Designing a minibinder against eS17, one round of swaps at a time

The target is small ribosomal subunit protein eS17, possibly a single domain of it: MGNIRQTNIKNISERLINNYQNVFSKDFEKNKHLVTKYSTIKSKVIRNRVAGYITRRMSLKTTITE
The starting binder design: PSEEQINDLVDRILEFLARKDISLDMWMDDPEEMYEIVMLIVKQIGAGEEGEELLRRGSSKVLSRLIAKYRAYKAAKANQ

In silico complex, binder last:
């Protein structure tokens, strides 16, 4: 069985990226702040996990296209 | 698409992953995102419209073969 909590983090992260494509960066600390600003997520743990996923995805896209 | 064409595309993708030190581990359980990542790579390596169409039409075969070769590559690297 997959981790249902991991799946929710991914879906939330992808929605935020799609809605705010030019906002997020490779900087985890900035992305933490932006997740707080642009989401209704109450849990700090979940916000941090979302920011981590976004940071890794932004880094991956940059590495591919450089 | 021929088996040779698929293997060639997969080998080129794997070479790109190795050269850039890219990990696919986060996306192993997400075939839709894995497809988007691999499509970005296919575009970046200059495989042309033929390479993009091969992935589009044969995505299941390309991705499963890539994943198998990627796992073998990672196992070999871990032993070094």
């Amino acid at each position: 069985m997959g981790n249902i909590r991991q799946t929710n983090i991914k879906n939330i992260s992808e929605r935020l990226i799609n809605n705010y494509q030019n906002v997020f960066s490779k900087d985890f600390e900035k992305n933490k702040h932006l997740v707080t600003k642009y989401s209704t997520i109450k849990s700090k743990v979940i916000r941090n996990r979302v920011a981590g996923y976004i940071t890794r995805r932004m880094s991956l896209k940059t590495t591919i296209t450089e | 698409p021929s088996e040779e064409q698929i293997n060639d595309l997969v080998d080129r993708i794997l070479e790109f992953l190795a050269r850039k030190d890219i990990s696919l581990d986060m996306w192993m359980d997400d075939p839709e995102e894995m497809y988007e990542i691999v499509m970005l790579i296919v575009k970046q390596i200059g495989a042309g419209e033929e390479g993009e169409e091969l992935l589009r039409r044969g995505s299941s075969k390309v991705l499963s073969r890539l994943i198998a070769k990627y796992r073998a590559y990672k196992a070999a690297k871990a032993n070094q």
Every structure here, and every verdict on whether a swap helps or hurts binding, is a computer prediction that no experiment has checked.

Q: Two positions change together in the starting design: M26E, in the loop after helix 1, and Q44R, on helix 2. What happens to predicted binding?

A: The pair is expected to help, by a large margin, so both swaps carry forward. In the starting design, the binder's M26 packs against the target's Y53 and R56. E26 gives up Y53 but keeps its contact with R56 and adds a salt bridge to it. At position 44, both the old glutamine and the new arginine pack on the target's I64 and T65, and the arginine also hydrogen-bonds to the backbone of I64 and E66. A likely reason is charge: an acid now faces a basic target residue. The two swaps arrive together, so their shares can't be separated here.

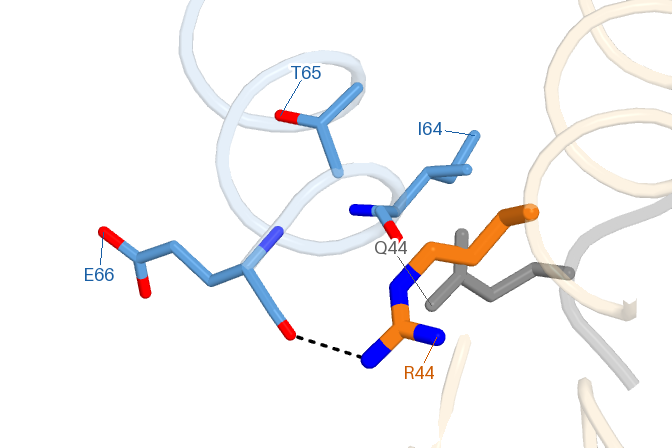
Close-up of Q44R, with the old side chain in gray, the new one in orange and the target's I64, T65 and E66 in blue. In every panel, a dashed line is a polar contact in that particular model; the text goes by what most predictions agree on, which may be fewer bonds.

Q: Next come three swaps at once: K20Y at the end of helix 1, D30E in the loop, and L40A on helix 2. Does this design beat the best design so far?

A: No, it is expected to hurt badly, and none of the three is kept. Before the change, the binder's K20 hydrogen-bonds to the backbone of the target's E66, D30 forms a salt bridge with K10 while sitting close to the acidic E14, and L40 packs on K61 and I64. The model can't place the new design reliably, so its contacts can't be read. Alanine is much smaller than leucine, which may cost packing at position 40, but nothing here separates that from the other two swaps.

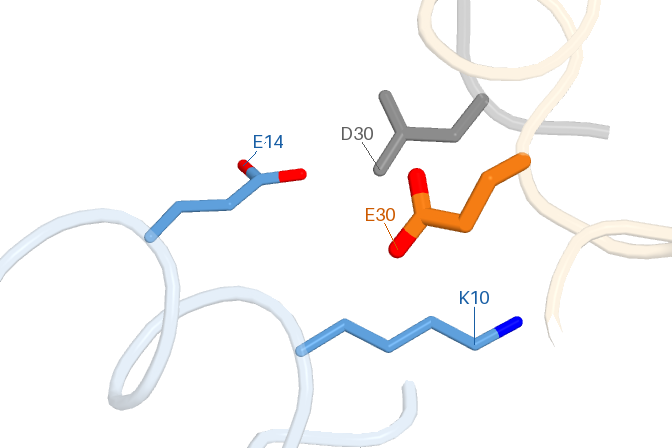
Close-up of D30E, with the target's K10 and E14 drawn.

Q: What if only the aromatic residue on helix 1 changes, by F16V?

A: This single swap is expected to hurt, and the predicted loss is large. The best design so far keeps F16, which packs on the target's I64. With valine there, the model no longer settles on a dependable arrangement of the two proteins. Valine is also hydrophobic, so the likelier problem is size: it is smaller than phenylalanine and has no aromatic ring to lay against I64.

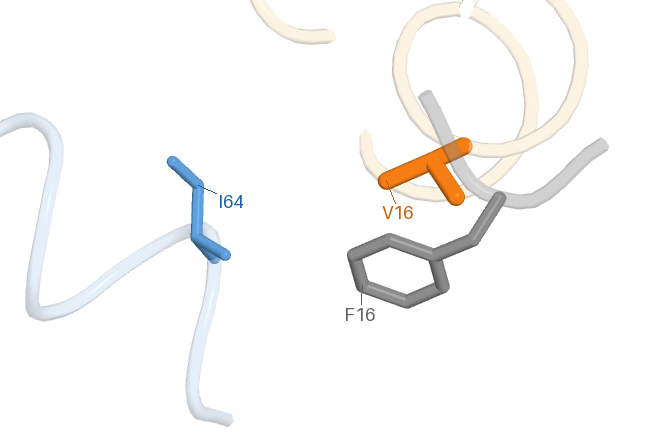
Close-up of F16V, with the target's I64 drawn.

Q: K20E reverses a charge on helix 1, and I41A trims a side chain on helix 2. How does the pair do?

A: It is expected to hurt badly, and both swaps are dropped. In the best design so far, the binder's K20 hydrogen-bonds to the backbone of the target's E66, and I41 packs on I64. The variant's pose is too uncertain to show what replaces those contacts. Putting an acid near the acidic E66 looks unfavorable, and so does shrinking a hydrophobic contact, but the pair doesn't show which matters more.

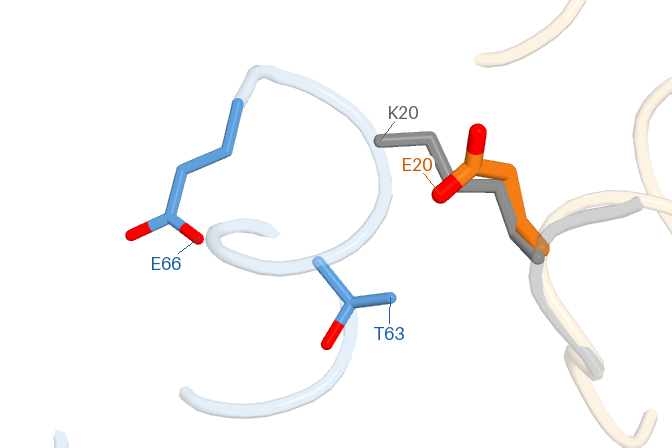
Close-up of K20E, with the variant laid onto the earlier design's pose and the target's T63 and E66 drawn.

Q: Position 44 now holds an arginine. Does lysine serve as well, in the single swap R44K?

A: Just about: the change is expected to make no real difference, so the best design so far keeps R44. Lysine still packs on the target's I64 and T65. Its hydrogen bonds go to the backbone of T65 and E66, where arginine's go to I64 and E66. Both side chains are long and positively charged, which probably explains why one can stand in for the other.

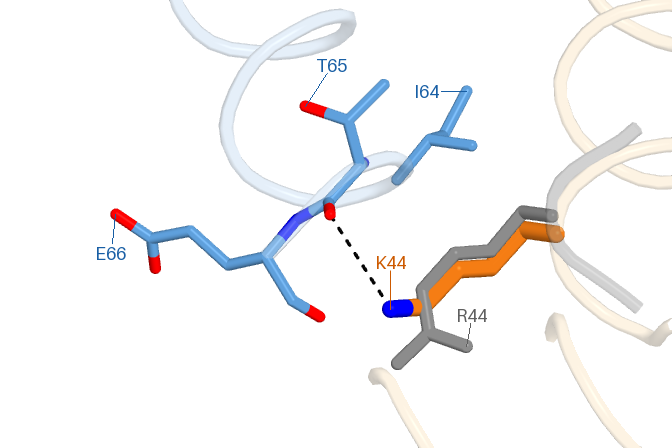
Close-up of R44K, with the target's I64, T65 and E66 drawn.

Q: Three swaps come together again: K20M on helix 1, E26D in the loop and E36S on helix 2. What do they do as a set?

A: They are expected to hurt, though less severely than the worst designs above, and all three are left behind. M20 loses lysine's hydrogen bond to the backbone of the target's E66 and makes only slight contact with T63 and E66. D26 is down to a light touch on K10 and R56, without the salt bridge that E26 makes to R56. S36 swaps a salt bridge with R57 for a hydrogen bond. The binder's unchanged R44 also loses its hydrogen bond to the backbone of E66. The set as a whole gives up charged and polar contacts, which may explain the result, but no single swap can be blamed.

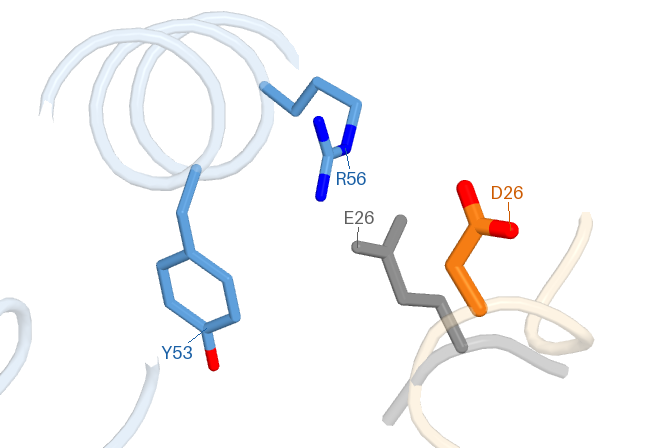
Close-up of E26D, with the target's Y53 and R56 drawn.

Q: How about F16Q and K20L on helix 1, together with I22L in the loop that follows?

A: This design is expected to hurt badly, so the best design so far stands. There, the binder's F16 packs on the target's I64, K20 hydrogen-bonds to the backbone of E66, and I22 packs on L60 and T63. The new pose isn't dependable enough to read. F16Q puts a polar side chain against a hydrophobic residue, a plausible source of trouble given how F16V fares alone. The effects of K20L and I22L stay hidden behind it.

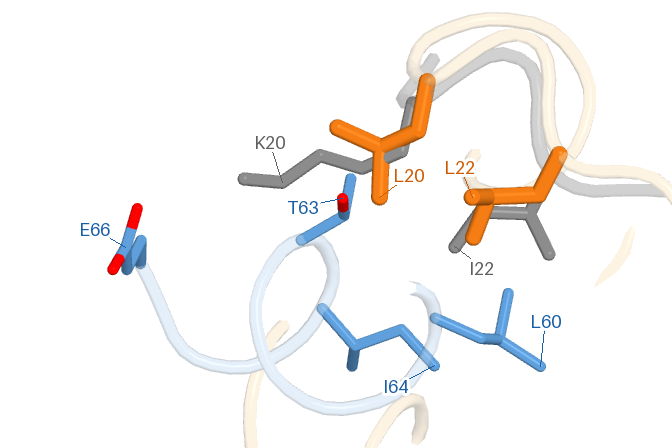
Close-up of I22L and K20L, with the target's L60, T63, I64 and E66 drawn.

Q: L40Q is a single swap on helix 2, trading a hydrophobic side chain for a polar one of similar length. Does the interface tolerate it?

A: Not well: it is expected to hurt, and L40 stays. Leucine packs on both K61 and I64 of the target, while glutamine keeps I64 and loses K61. The contact that remains is probably a poorer match too, since a polar side chain gains less than leucine from resting on isoleucine.

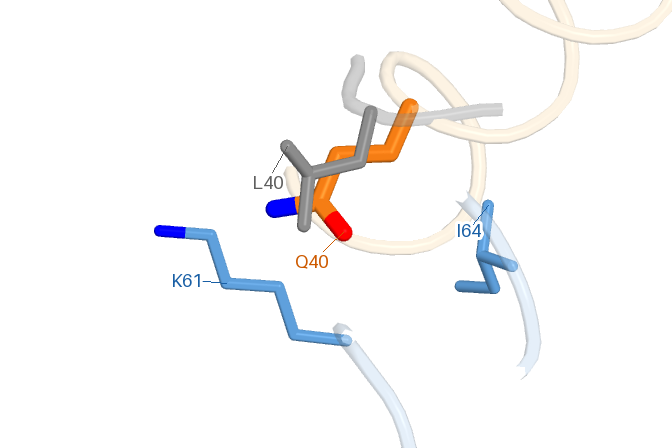
Close-up of L40Q, with the target's K61 and I64 drawn.

Q: E26D shortens the loop acid, I41T makes a helix 2 position more polar, and R44K returns. Where does this combination land?

A: It is expected to hurt, and the best design so far is unchanged. D26 keeps the salt bridge to the target's R56 but loses the packing E26 had there. T41 only grazes I64, where I41 packs firmly. K44 behaves as it does alone, packing on I64 and T65 and hydrogen-bonding to the backbone of T65 and E66. R44K by itself is expected to be neutral, so suspicion falls on the other two swaps, both of which weaken packing, though they aren't separated from each other.

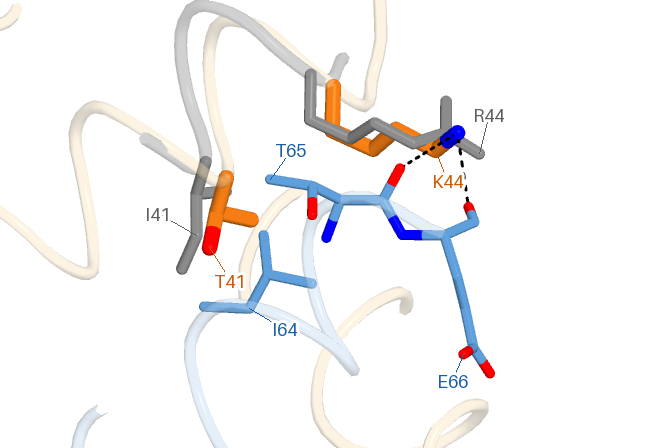
Close-up of R44K and I41T, with the target's I64, T65 and E66 drawn.

Q: Can K20M on helix 1 pair with a bulky aromatic on helix 2, L40F?

A: The pair is expected to hurt badly, and neither swap is kept. The best design so far has the binder's K20 hydrogen-bonded to the backbone of the target's E66 and L40 packed on K61 and I64. No trustworthy pose emerges for the variant. Methionine can't replace lysine's charge, and phenylalanine may be too bulky for leucine's place, but either reading is tentative while the two are tied together.

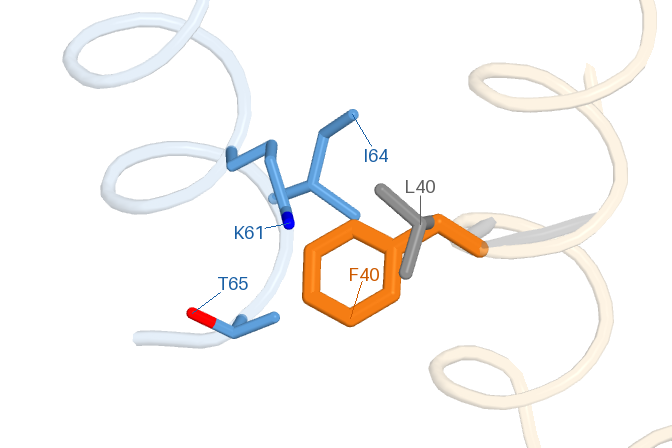
Close-up of L40F, with the variant laid onto the earlier design's pose and the target's K61, I64 and T65 drawn.

Q: I22M, L40N and I41M change three hydrophobic positions at once. Does the contact surface survive?

A: The design is expected to hurt, again by a wide margin, and is set aside. Originally the binder's I22 packs on the target's L60 and T63, L40 on K61 and I64, and I41 on I64. The model doesn't commit to a pose for the replacement. Asparagine is the clearest mismatch, being polar and shorter than leucine, and that agrees with the loss from L40Q alone. The two methionines remain untested on their own.

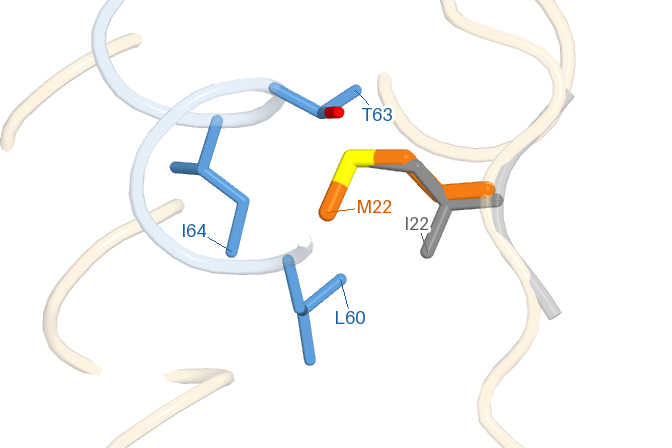
Close-up of I22M, with the variant laid onto the earlier design's pose and the target's L60, T63 and I64 drawn.

Q: What follows from N7D on helix 1 together with E33P and I37L on helix 2?

A: This design is expected to help, and all three swaps join the best design so far. Position 7 has no steady target contact before or after. E33 had a salt bridge with the target's R57 but also sat near the like-charged E14; P33 gives up the salt bridge and packs on both residues. L37 keeps I37's contact with L60 and adds I64. There are costs: L40 loses its contact with I64, R44 loses its hydrogen bond to the backbone of I64, and E36 now sits close to E14. Removing one acid from beside E14 may help, but the credit belongs to the group.

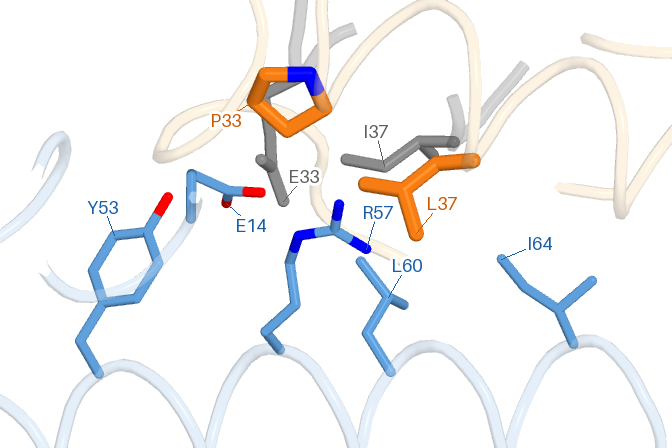
Close-up of E33P and I37L, with the target's E14, Y53, R57, L60 and I64 drawn.

Q: E36Q, alone on helix 2, removes a negative charge but keeps the side chain's length. Is that a fair trade?

A: It is expected to help, and Q36 carries forward. E36 formed a salt bridge with the target's R57 while sitting close to the acidic E14. Q36 replaces this with hydrogen bonds to N18 and R57. Elsewhere, the binder's W27 gains a hydrogen bond to Y53, and L37 now packs on R57. The likely reason is that a neutral side chain avoids repulsion from E14 and can still bond to polar neighbors.

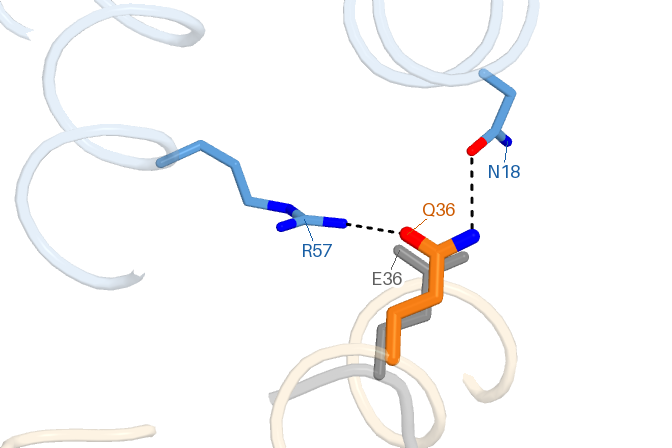
Close-up of E36Q, with the target's N18 and R57 drawn.

Q: L55F is a single swap on helix 3. Does a larger hydrophobic residue there matter?

A: It is expected to make little difference, so L55 stays in the best design so far. Neither leucine nor phenylalanine has a steady contact with the target, which fits a neutral result.

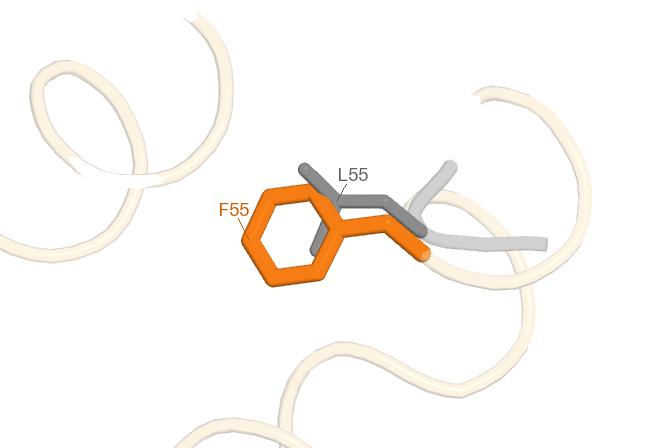
Close-up of L55F, where no target residue is near enough to be drawn.

Q: L55F comes back, this time with M28A in the loop and L37Y on helix 2. What does the trio do?

A: It is expected to help, and all three swaps are carried forward. Positions 28 and 55 have no steady target contact before or after. The visible change is at 37: leucine packs on the target's R57 and L60, while tyrosine packs on R57, L60, K61 and I64 and hydrogen-bonds to the backbone of R57. Around it, P33 gains packing on R57 and L40 gains T65. W27 loses its hydrogen bond to Y53 and its packing on L60, and E26 loses a hydrogen bond from its own backbone to K10. Tyrosine's larger aromatic, partly polar side chain probably accounts for the new contacts. L55F alone looks neutral, but M28A is never tested separately, so L37Y can't take all the credit.

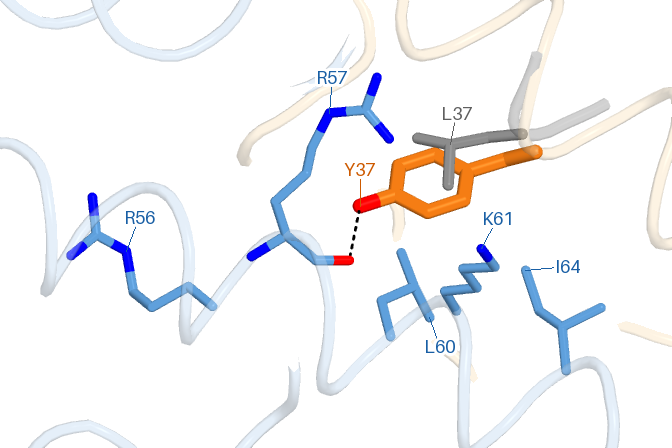
Close-up of L37Y, with the target's R56, R57, L60, K61 and I64 drawn.

Q: With those changes in place, what happens when the loop acid is cut back by E26A?

A: This single swap is expected to hurt badly, and E26 is kept. The glutamate packs on the target's R56 and forms a salt bridge with it. Alanine has no charge and little reach, so it can't form that salt bridge, the likeliest reason for the loss. The variant's own pose is too unsure to show more.

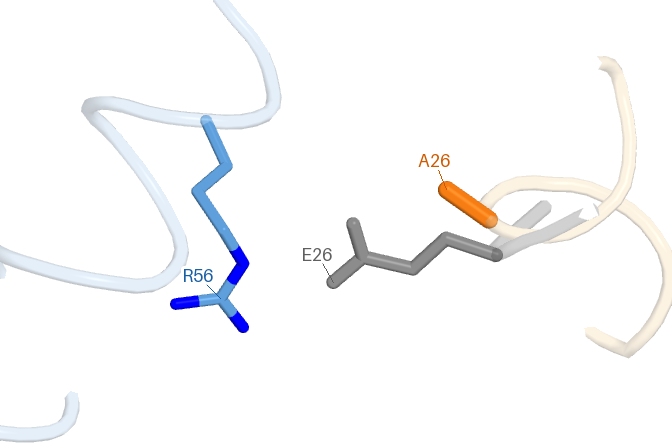
Close-up of E26A, with the variant laid onto the earlier design's pose and the target's R56 drawn.

The best design overall is therefore the one that gained M28A, L37Y and L55F, on top of M26E, Q44R, N7D, E33P, I37L (since replaced by Y37) and E36Q. It is expected to bind far better than the starting design, and its modelled interface is confident: PSEEQIDDLVDRILEFLARKDISLDEWADDPEPMYQYVMLIVKRIGAGEEGEELFRRGSSKVLSRLIAKYRAYKAAKANQ

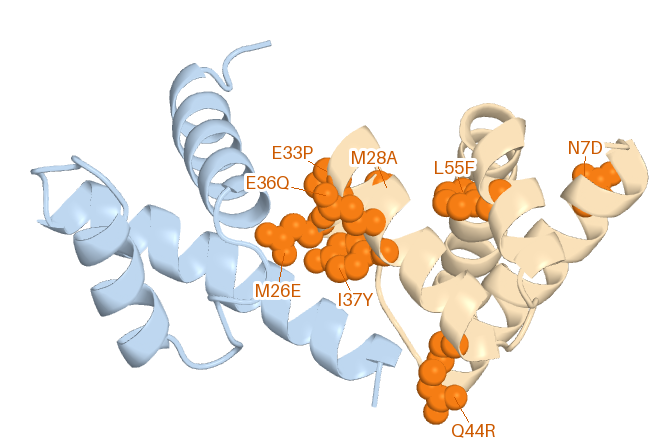
The whole final complex, with the target in pale blue, the binder in pale orange and the side chains that differ from the start as orange spheres.

What does this target want from a binder? The predictions favor a hydrophobic strip on the binder facing the target's L60 and I64. F16 is its best-supported member, since valine alone is expected to cost a great deal. L40 also belongs there, since glutamine alone is expected to hurt. I22 and I41 look worth keeping, but every swap at those positions came with others, so that advice is softer. At position 37, a large aromatic that can also hydrogen-bond appears in the best design, again as part of a group.

Around that strip, charge should complement the target. Position 26 favors glutamate facing R56: alanine alone is expected to hurt badly, and aspartate appears only in combinations that lose. Position 44 favors a long, positively charged side chain near the end of the target's chain, with arginine and lysine about equal. D30 pairs with K10 and is best left alone, though its only replacement was tested in a group. Every design that replaces K20 is expected to do worse, always alongside other swaps, and K20 has no listed contact in the final interface, so its role is unclear.

Near E14, the predictions favor less negative charge on helix 2. Glutamine at 36 does this while still bonding to N18 and R57, and proline at 33 is consistent with it. What to avoid is shrinking F16, making the hydrophobic strip polar, or removing the acid that faces R56.